# Nanobody substitutions against a DUF2116 family Zn-ribbon protein

The target was a DUF2116 family Zn-ribbon domain-containing protein from Bacteroidota.

Target sequence: MSNERKCLECGDTLRGRADQKFCGVHCRSSYNNKRLSATNNTIRRINRILRKNQLILSHLNPKGKTTVSKTELNFQGFHFGYQTHVQTTRQGRVYHFIYDQGYSLVDADKVMLVHKQE

Starting nanobody, numbered sequentially along the chain: QVQLVESGGGLVQPGGSLRLSCAASGSSFSLIYMGWYRQAPGEQRESVASMTFLFNTKYADSVKGRFTISRDNAKNTVALQMNSLKPEDTAVYYCHARLRIRGEYVDYWGQGTQVTVSS

Here is the predicted structure of the unmutated complex.
Amino acid sequence: MSNERKCLECGDTLRGRADQKFCGVHCRSSYNNKRLSATNNTIRRINRILRKNQLILSHLNPKGKTTVSKTELNFQGFHFGYQTHVQTTRQGRVYHFIYDQGYSLVDADKVMLVHKQE
Amino acid sequence: QVQLVESGGGLVQPGGSLRLSCAASGSSFSLIYMGWYRQAPGEQRESVASMTFLFNTKYADSVKGRFTISRDNAKNTVALQMNSLKPEDTAVYYCHARLRIRGEYVDYWGQGTQVTVSS
């Protein structure tokens, strides 16, 4: 039982070379396409969250600088765990950016929103 | 100026349905969220349902599965479909909107509409 090698996609017994992982080109392609699709699905899901975050910040901050509550951001559906990059000022203040829209935690419930133009 | 105009209240038997509507009209504003509050005699005003500008919804536990908030895409109008109504749903229902005008958050309230559920 354990001495038989099986195709990673279909499970058929392999009879070829010891390093063979698939019974043919069809199974190799199918296996690889499934793995690519899973990765692309993850990327799309994260991008959707980032886009939503950017839309929330830009809608709440049309003039480029404002203060909102963390409670308000949570109510809007903002995901604090998703961002594109972080910048730290010379004074040590940390800004979290989702593309061109940033935020900084001022205190426990106060959040400053900023817009960085290119 | 923004005005909230409510409609759809009334008297209904237990198990019945009502649909409340609220339209926001007026000068330029950015919608933050709209929703419904209710207040029964001797009780505090409570949130019933709300919808953000990105259609994120929030419901009171007592109405989940029975009430549905929706938005008319072409208008600044929200509706509250109330199904399987119970006597404890009897209250004055207020439309509420939180808007951003000239960088300031402003809360607007409707005059309220009575909903009465009795046999």

All structures and changes in binding described here were predicted by computer rather than measured in experiments.

## T52F and R102Q

Predicted affinity was far lower for T52F with R102Q than for the starting design, which remained the template. Binder T52, in CDR2, had rested against target F75 and Q76, while R102, in CDR3, only grazed target K63. The mutant could not be placed reliably on the target. A phenyl ring may have crowded position 52, but the two substitutions were not separated.

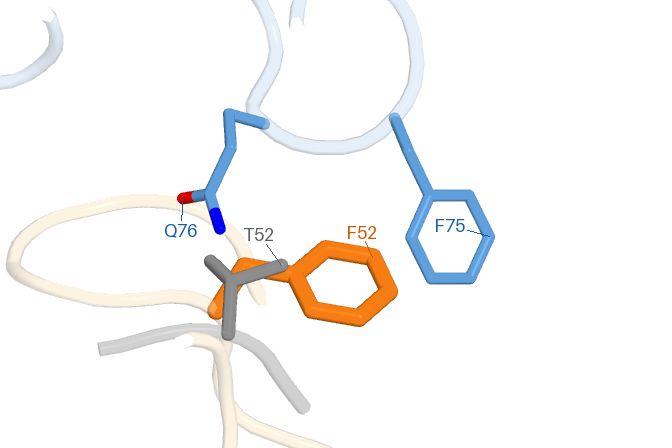
T52F beside target F75 and Q76, with the old side chain in gray, the new one in orange and target residues in blue. Dashes in these pictures mark polar contacts in a single prediction; only those that persist from model to model count as bonds in the text.

## F53V

F53V underperformed severely in silico. The CDR2 phenylalanine had lain against I56, H59 and Q76 on the target's helices, and with valine no credible complex emerged. The short, branched side chain probably could not span that surface.

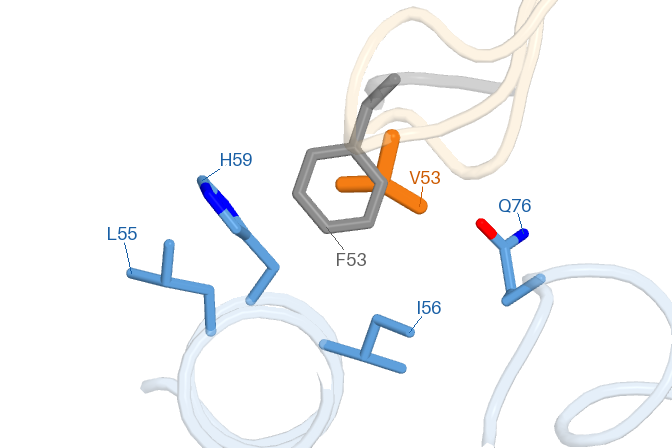
F53V with target L55, I56, H59 and Q76.

## Y105H

Y105H was expected to enhance affinity and became the template. The CDR3 tyrosine had leaned on V68, in a target strand. Histidine instead sat against target L60 and hydrogen-bonded to its backbone, suggesting that the smaller ring could offer a polar nitrogen where the main chain needed a partner.

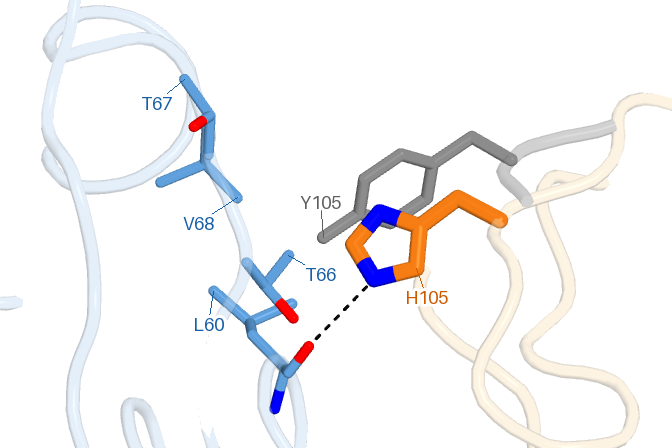
Y105H with target L60, T66, T67 and V68.

## R102L

R102L lowered predicted affinity and was dropped. Leucine, like arginine, made only glancing contact with target K63, and binder N56 gained a contact with target Q76. These contacts did not explain the decline.

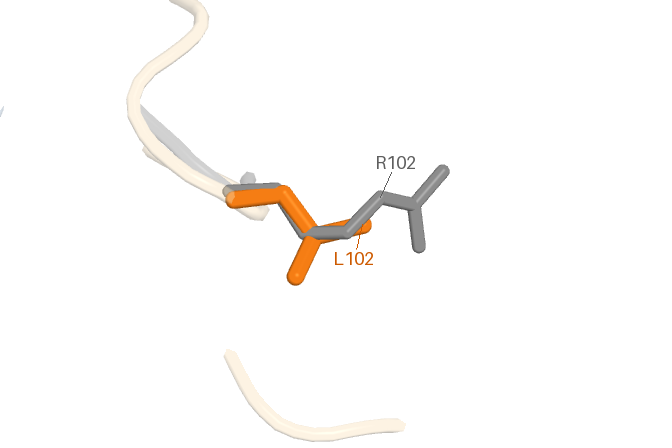
R102L, with no target residue near enough to be drawn.

## K58R

The K58R mutant outperformed the template in silico and replaced it. Both side chains at this CDR2 position lay against target F75. Arginine kept the positive charge, and its flat guanidinium group may have suited the aromatic ring better than lysine's amine.

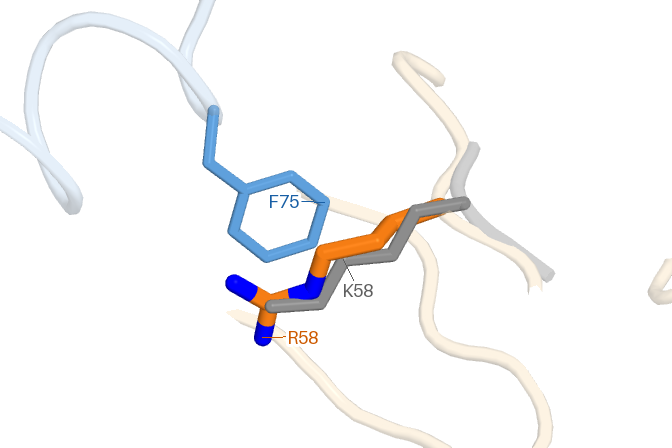
K58R beside target F75.

## N56R

With N56R, predicted affinity fell sharply. The CDR2 asparagine had contacted target Q76; arginine kept that contact, reached G77 and hydrogen-bonded to the backbone of F75. Elsewhere, however, binder I32 lost its backbone hydrogen bond to target Q76, and binder R100 lost its hold on target H59. The long side chain may have made its local gains by shifting the rest of the nanobody.

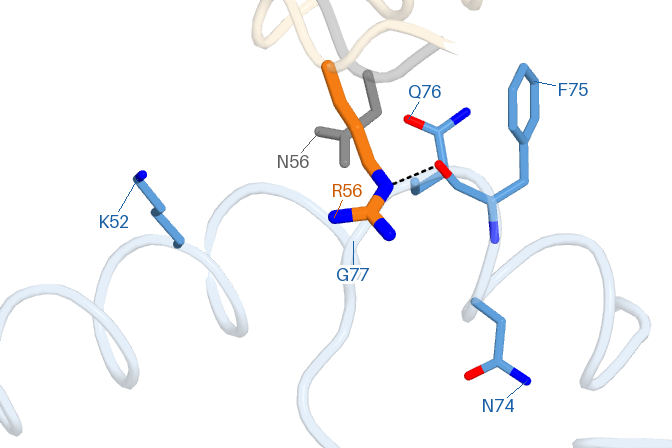
N56R with target K52, N74, F75, Q76 and G77.

## T52S

T52S was expected to reduce affinity. Serine still touched target F75 and Q76, and binder N56 even gained hydrogen bonds to their backbone. Threonine's methyl group perhaps filled space that serine left empty, a loss the added bonds did not offset.

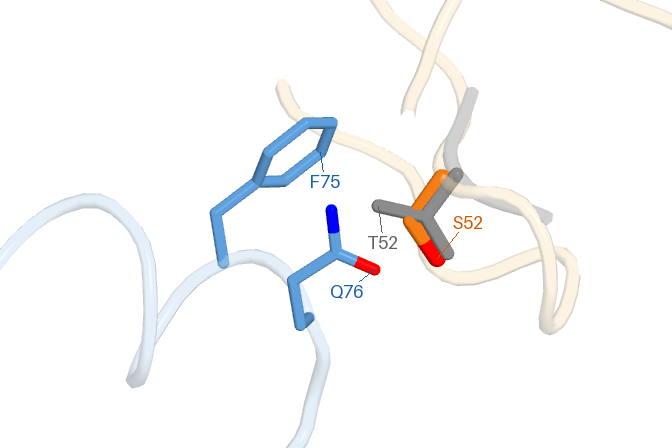
T52S beside target F75 and Q76.

## L54V and E104R

Together, L54V and E104R underperformed by a wide margin in silico. Binder L54 had nestled against target K52, L55 and I56, and binder E104 had formed a salt bridge with target K63. The mutant's placement was too uncertain to interpret. Shortening the leucine, setting a positive charge opposite a lysine, or both could have been responsible.

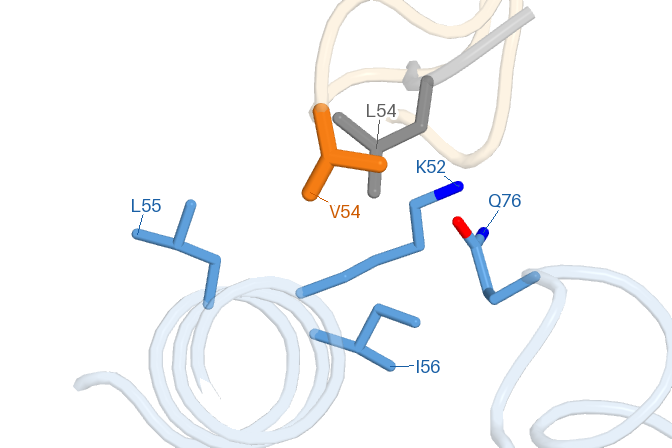
L54V with target K52, L55, I56 and Q76.

## T57V

T57V left predicted affinity essentially unchanged, so the template stayed. Threonine and the similarly shaped valine both just brushed target F75, suggesting that the hydroxyl at this CDR2 position contributed little.

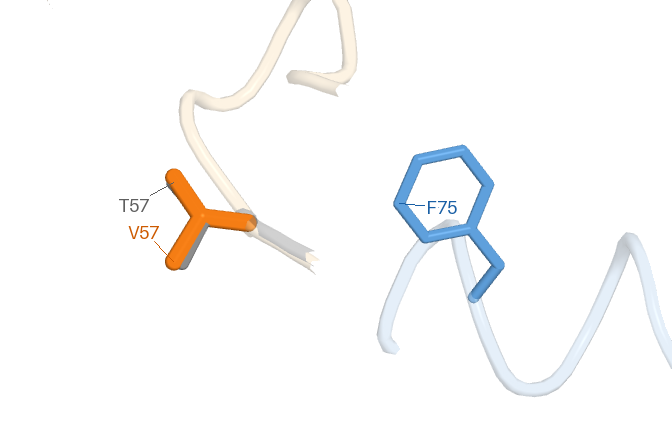
T57V near target F75.

## R100I and E104D

Predicted affinity was higher with R100I and E104D, and both were carried forward. Isoleucine kept the arginine's contacts with target H59 and P62 but gave up its hydrogen bonds to H59. Aspartate preserved the salt bridge to target K63, although binder R102 lost a backbone hydrogen bond to that residue.

A compact nonpolar group may have suited the histidine and proline rings, or the shorter acid may have held the lysine more favorably. Neither substitution was tested alone.

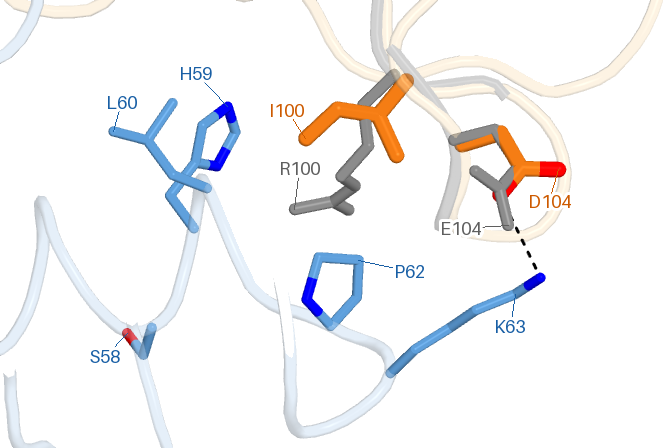
R100I and E104D with target S58, H59, L60, P62 and K63.

## F53I and H105V

Combining F53I with H105V was expected to reduce affinity greatly, and the model found no dependable binding arrangement. The mutant lacked both the ring that had covered target I56, H59 and Q76 and the histidine that had bonded to the backbone of target L60. Either loss could have mattered.

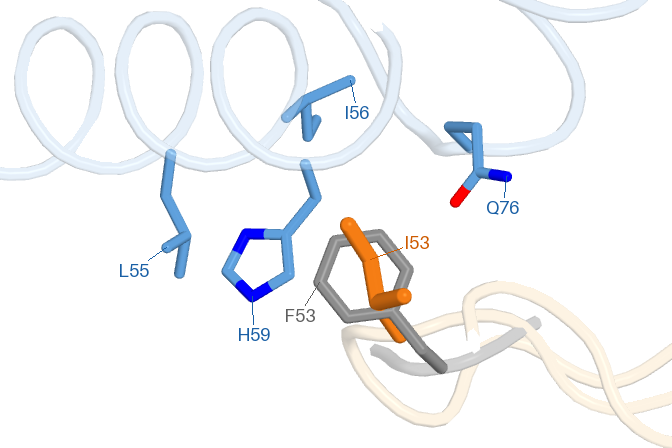
F53I with target L55, I56, H59 and Q76.

## F53L

On its own, F53L gave much lower predicted affinity. Leucine still touched target H59 but no longer reached I56 or Q76. Hydrophobicity alone was apparently insufficient without the length and flat face of phenylalanine.

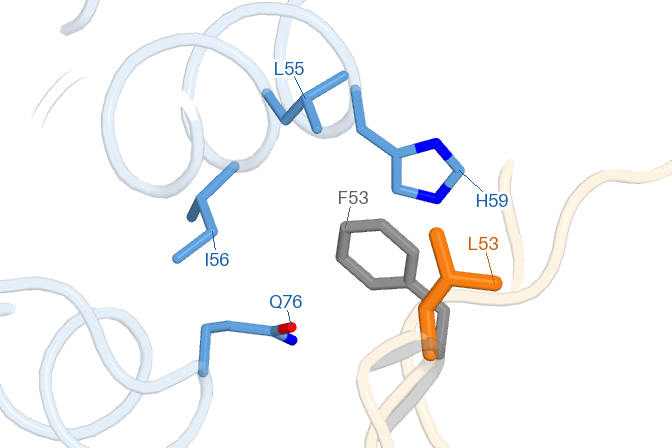
F53L with target L55, I56, H59 and Q76.

## S50G and G103F

The mutant carrying S50G and G103F underperformed in silico. Removing the CDR2 serine side chain left little contact with target F75 at that position. In CDR3, phenylalanine pressed against target P62 and K63, which glycine had only skimmed. The new contacts may not have compensated for the lost one, or the loop may have needed glycine's flexibility.

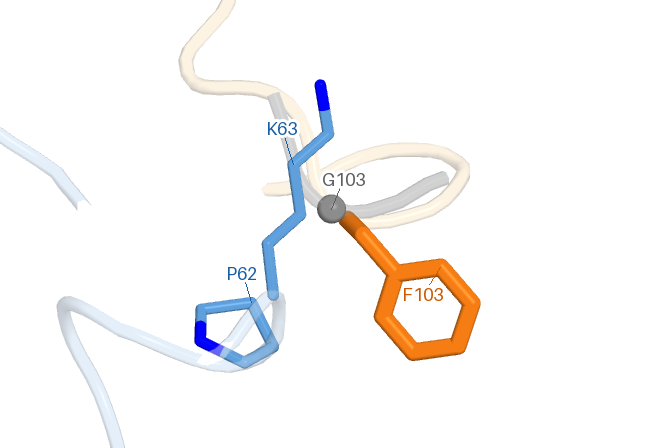
G103F beside target P62 and K63.

## F53L and R58Q

Pairing F53L with R58Q brought a steep drop in predicted affinity and no trustworthy model of the complex. The substitutions removed the ring facing target I56, H59 and Q76 and the guanidinium beside target F75. Since F53L alone had already fared very poorly, little could be inferred about R58Q.

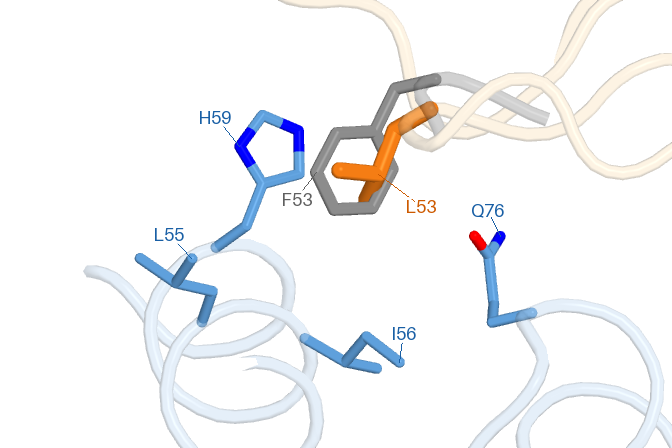
F53L, from the pairing with R58Q, with target L55, I56, H59 and Q76.

## L31D

L31D performed about as well as the template in silico and was not adopted. This CDR1 residue hydrogen-bonded to target H59 through its own backbone, before and after the substitution. That probably explained why so different a side chain was tolerated.

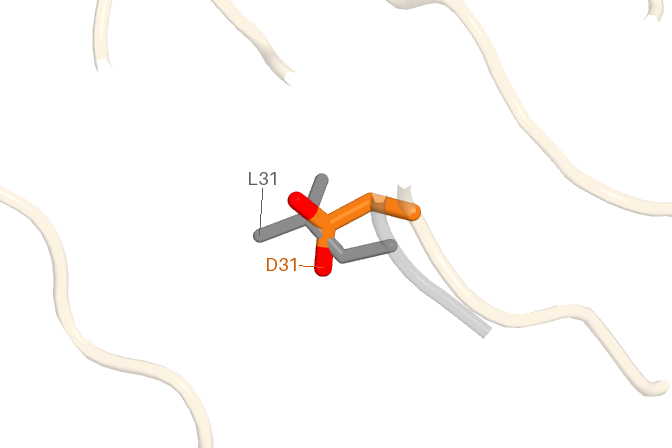
L31D, with no target residue close enough to appear.

## S50F and R58D

Lower affinity was predicted for S50F with R58D. Both binder positions remained in contact with target F75, so the contacts alone did not account for the result. Phenylalanine may have been too bulky, or aspartate a poorer partner than arginine for the face of an aromatic ring.

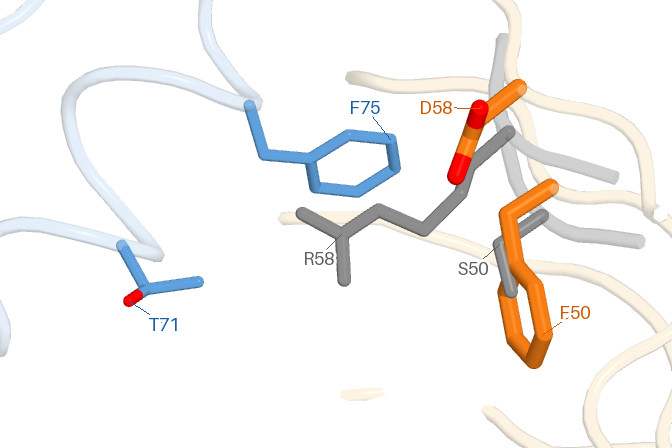
R58D and S50F with target T71 and F75.

## F53N

F53N was expected to reduce affinity, though less drastically than F53L. Asparagine hydrogen-bonded to target H59 but lost the ring's contacts with I56 and Q76, and binder L54 lost touch with target K52. The polar bond may have partly compensated for the missing ring.

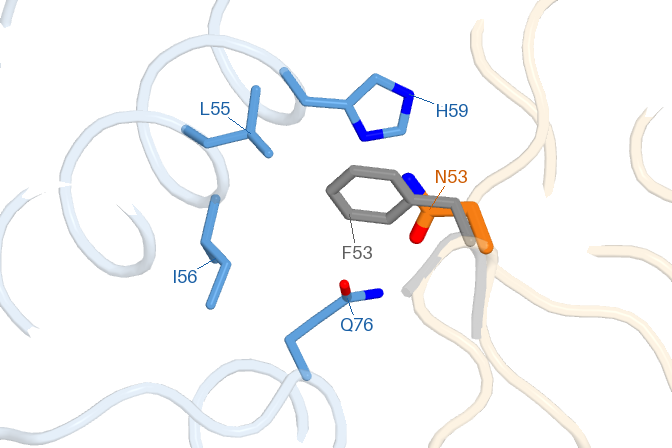
F53N with target L55, I56, H59 and Q76.

## F53W and G103N

F53W with G103N also underperformed in silico. Tryptophan lay against target L55 and H59 and hydrogen-bonded to Q76, but missed I56, while binder L54 lost its contact with target L55. Asparagine at 103 made fuller contact with target P62 and K63 than glycine had. The larger ring may have displaced its neighbor, though the loss of glycine could also have contributed.

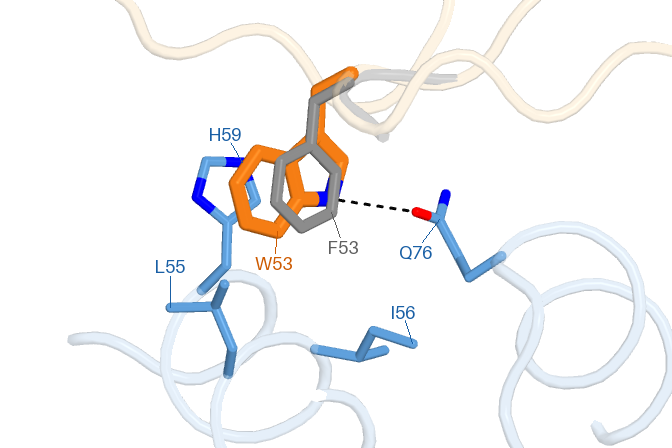
F53W with target L55, I56, H59 and Q76.

## The final design and the target's preferences

The best design carried K58R, R100I, E104D and Y105H. Its predicted affinity was far higher than that of the starting nanobody, with moderate confidence in the modelled interface.

Final sequence: QVQLVESGGGLVQPGGSLRLSCAASGSSFSLIYMGWYRQAPGEQRESVASMTFLFNTRYADSVKGRFTISRDNAKNTVALQMNSLKPEDTAVYYCHARLIIRGDHVDYWGQGTQVTVSS

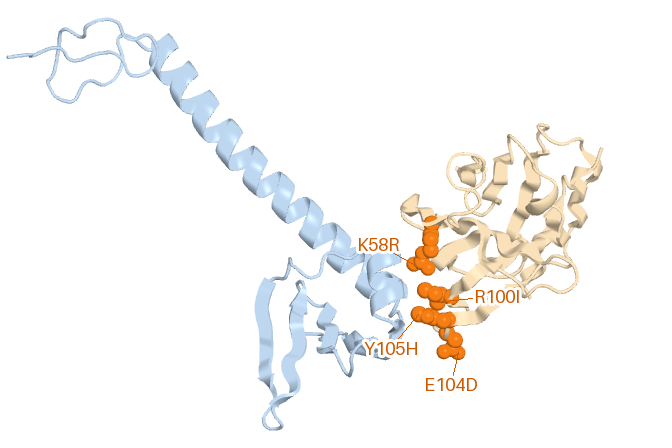
The final complex, with the target in pale blue, the binder in pale orange and the side chains that differ from the start as orange spheres.

The predictions favored phenylalanine at binder position 53, spanning target I56, H59 and Q76; every mutant that replaced it fared worse. Beside it, binder L54 covered target K52, L55 and I56. Target F75 was surrounded by binder Y33, S50, T52 and R58, with threonine preferred over serine at 52 and arginine over lysine at 58. The compact binder N56 hydrogen-bonded to the backbone of target F75 and Q76.

In CDR3, the predictions favored histidine at 105, bonded to the backbone of target L60, which binder I32 also touched. They also favored, as a pair, nonpolar isoleucine at 100 against target H59 and P62 and acidic aspartate at 104 opposite target K63. Binder positions 31 and 57 each tolerated the substitution tried.

The clearest changes to avoid were aliphatic residues at 53, arginine at 56, serine at 52 and leucine at 102. Bulky rings at 50 or 52, valine at 54, a positive charge at 104 and replacement of G103 were disfavored only in double mutants, so those warnings were less certain.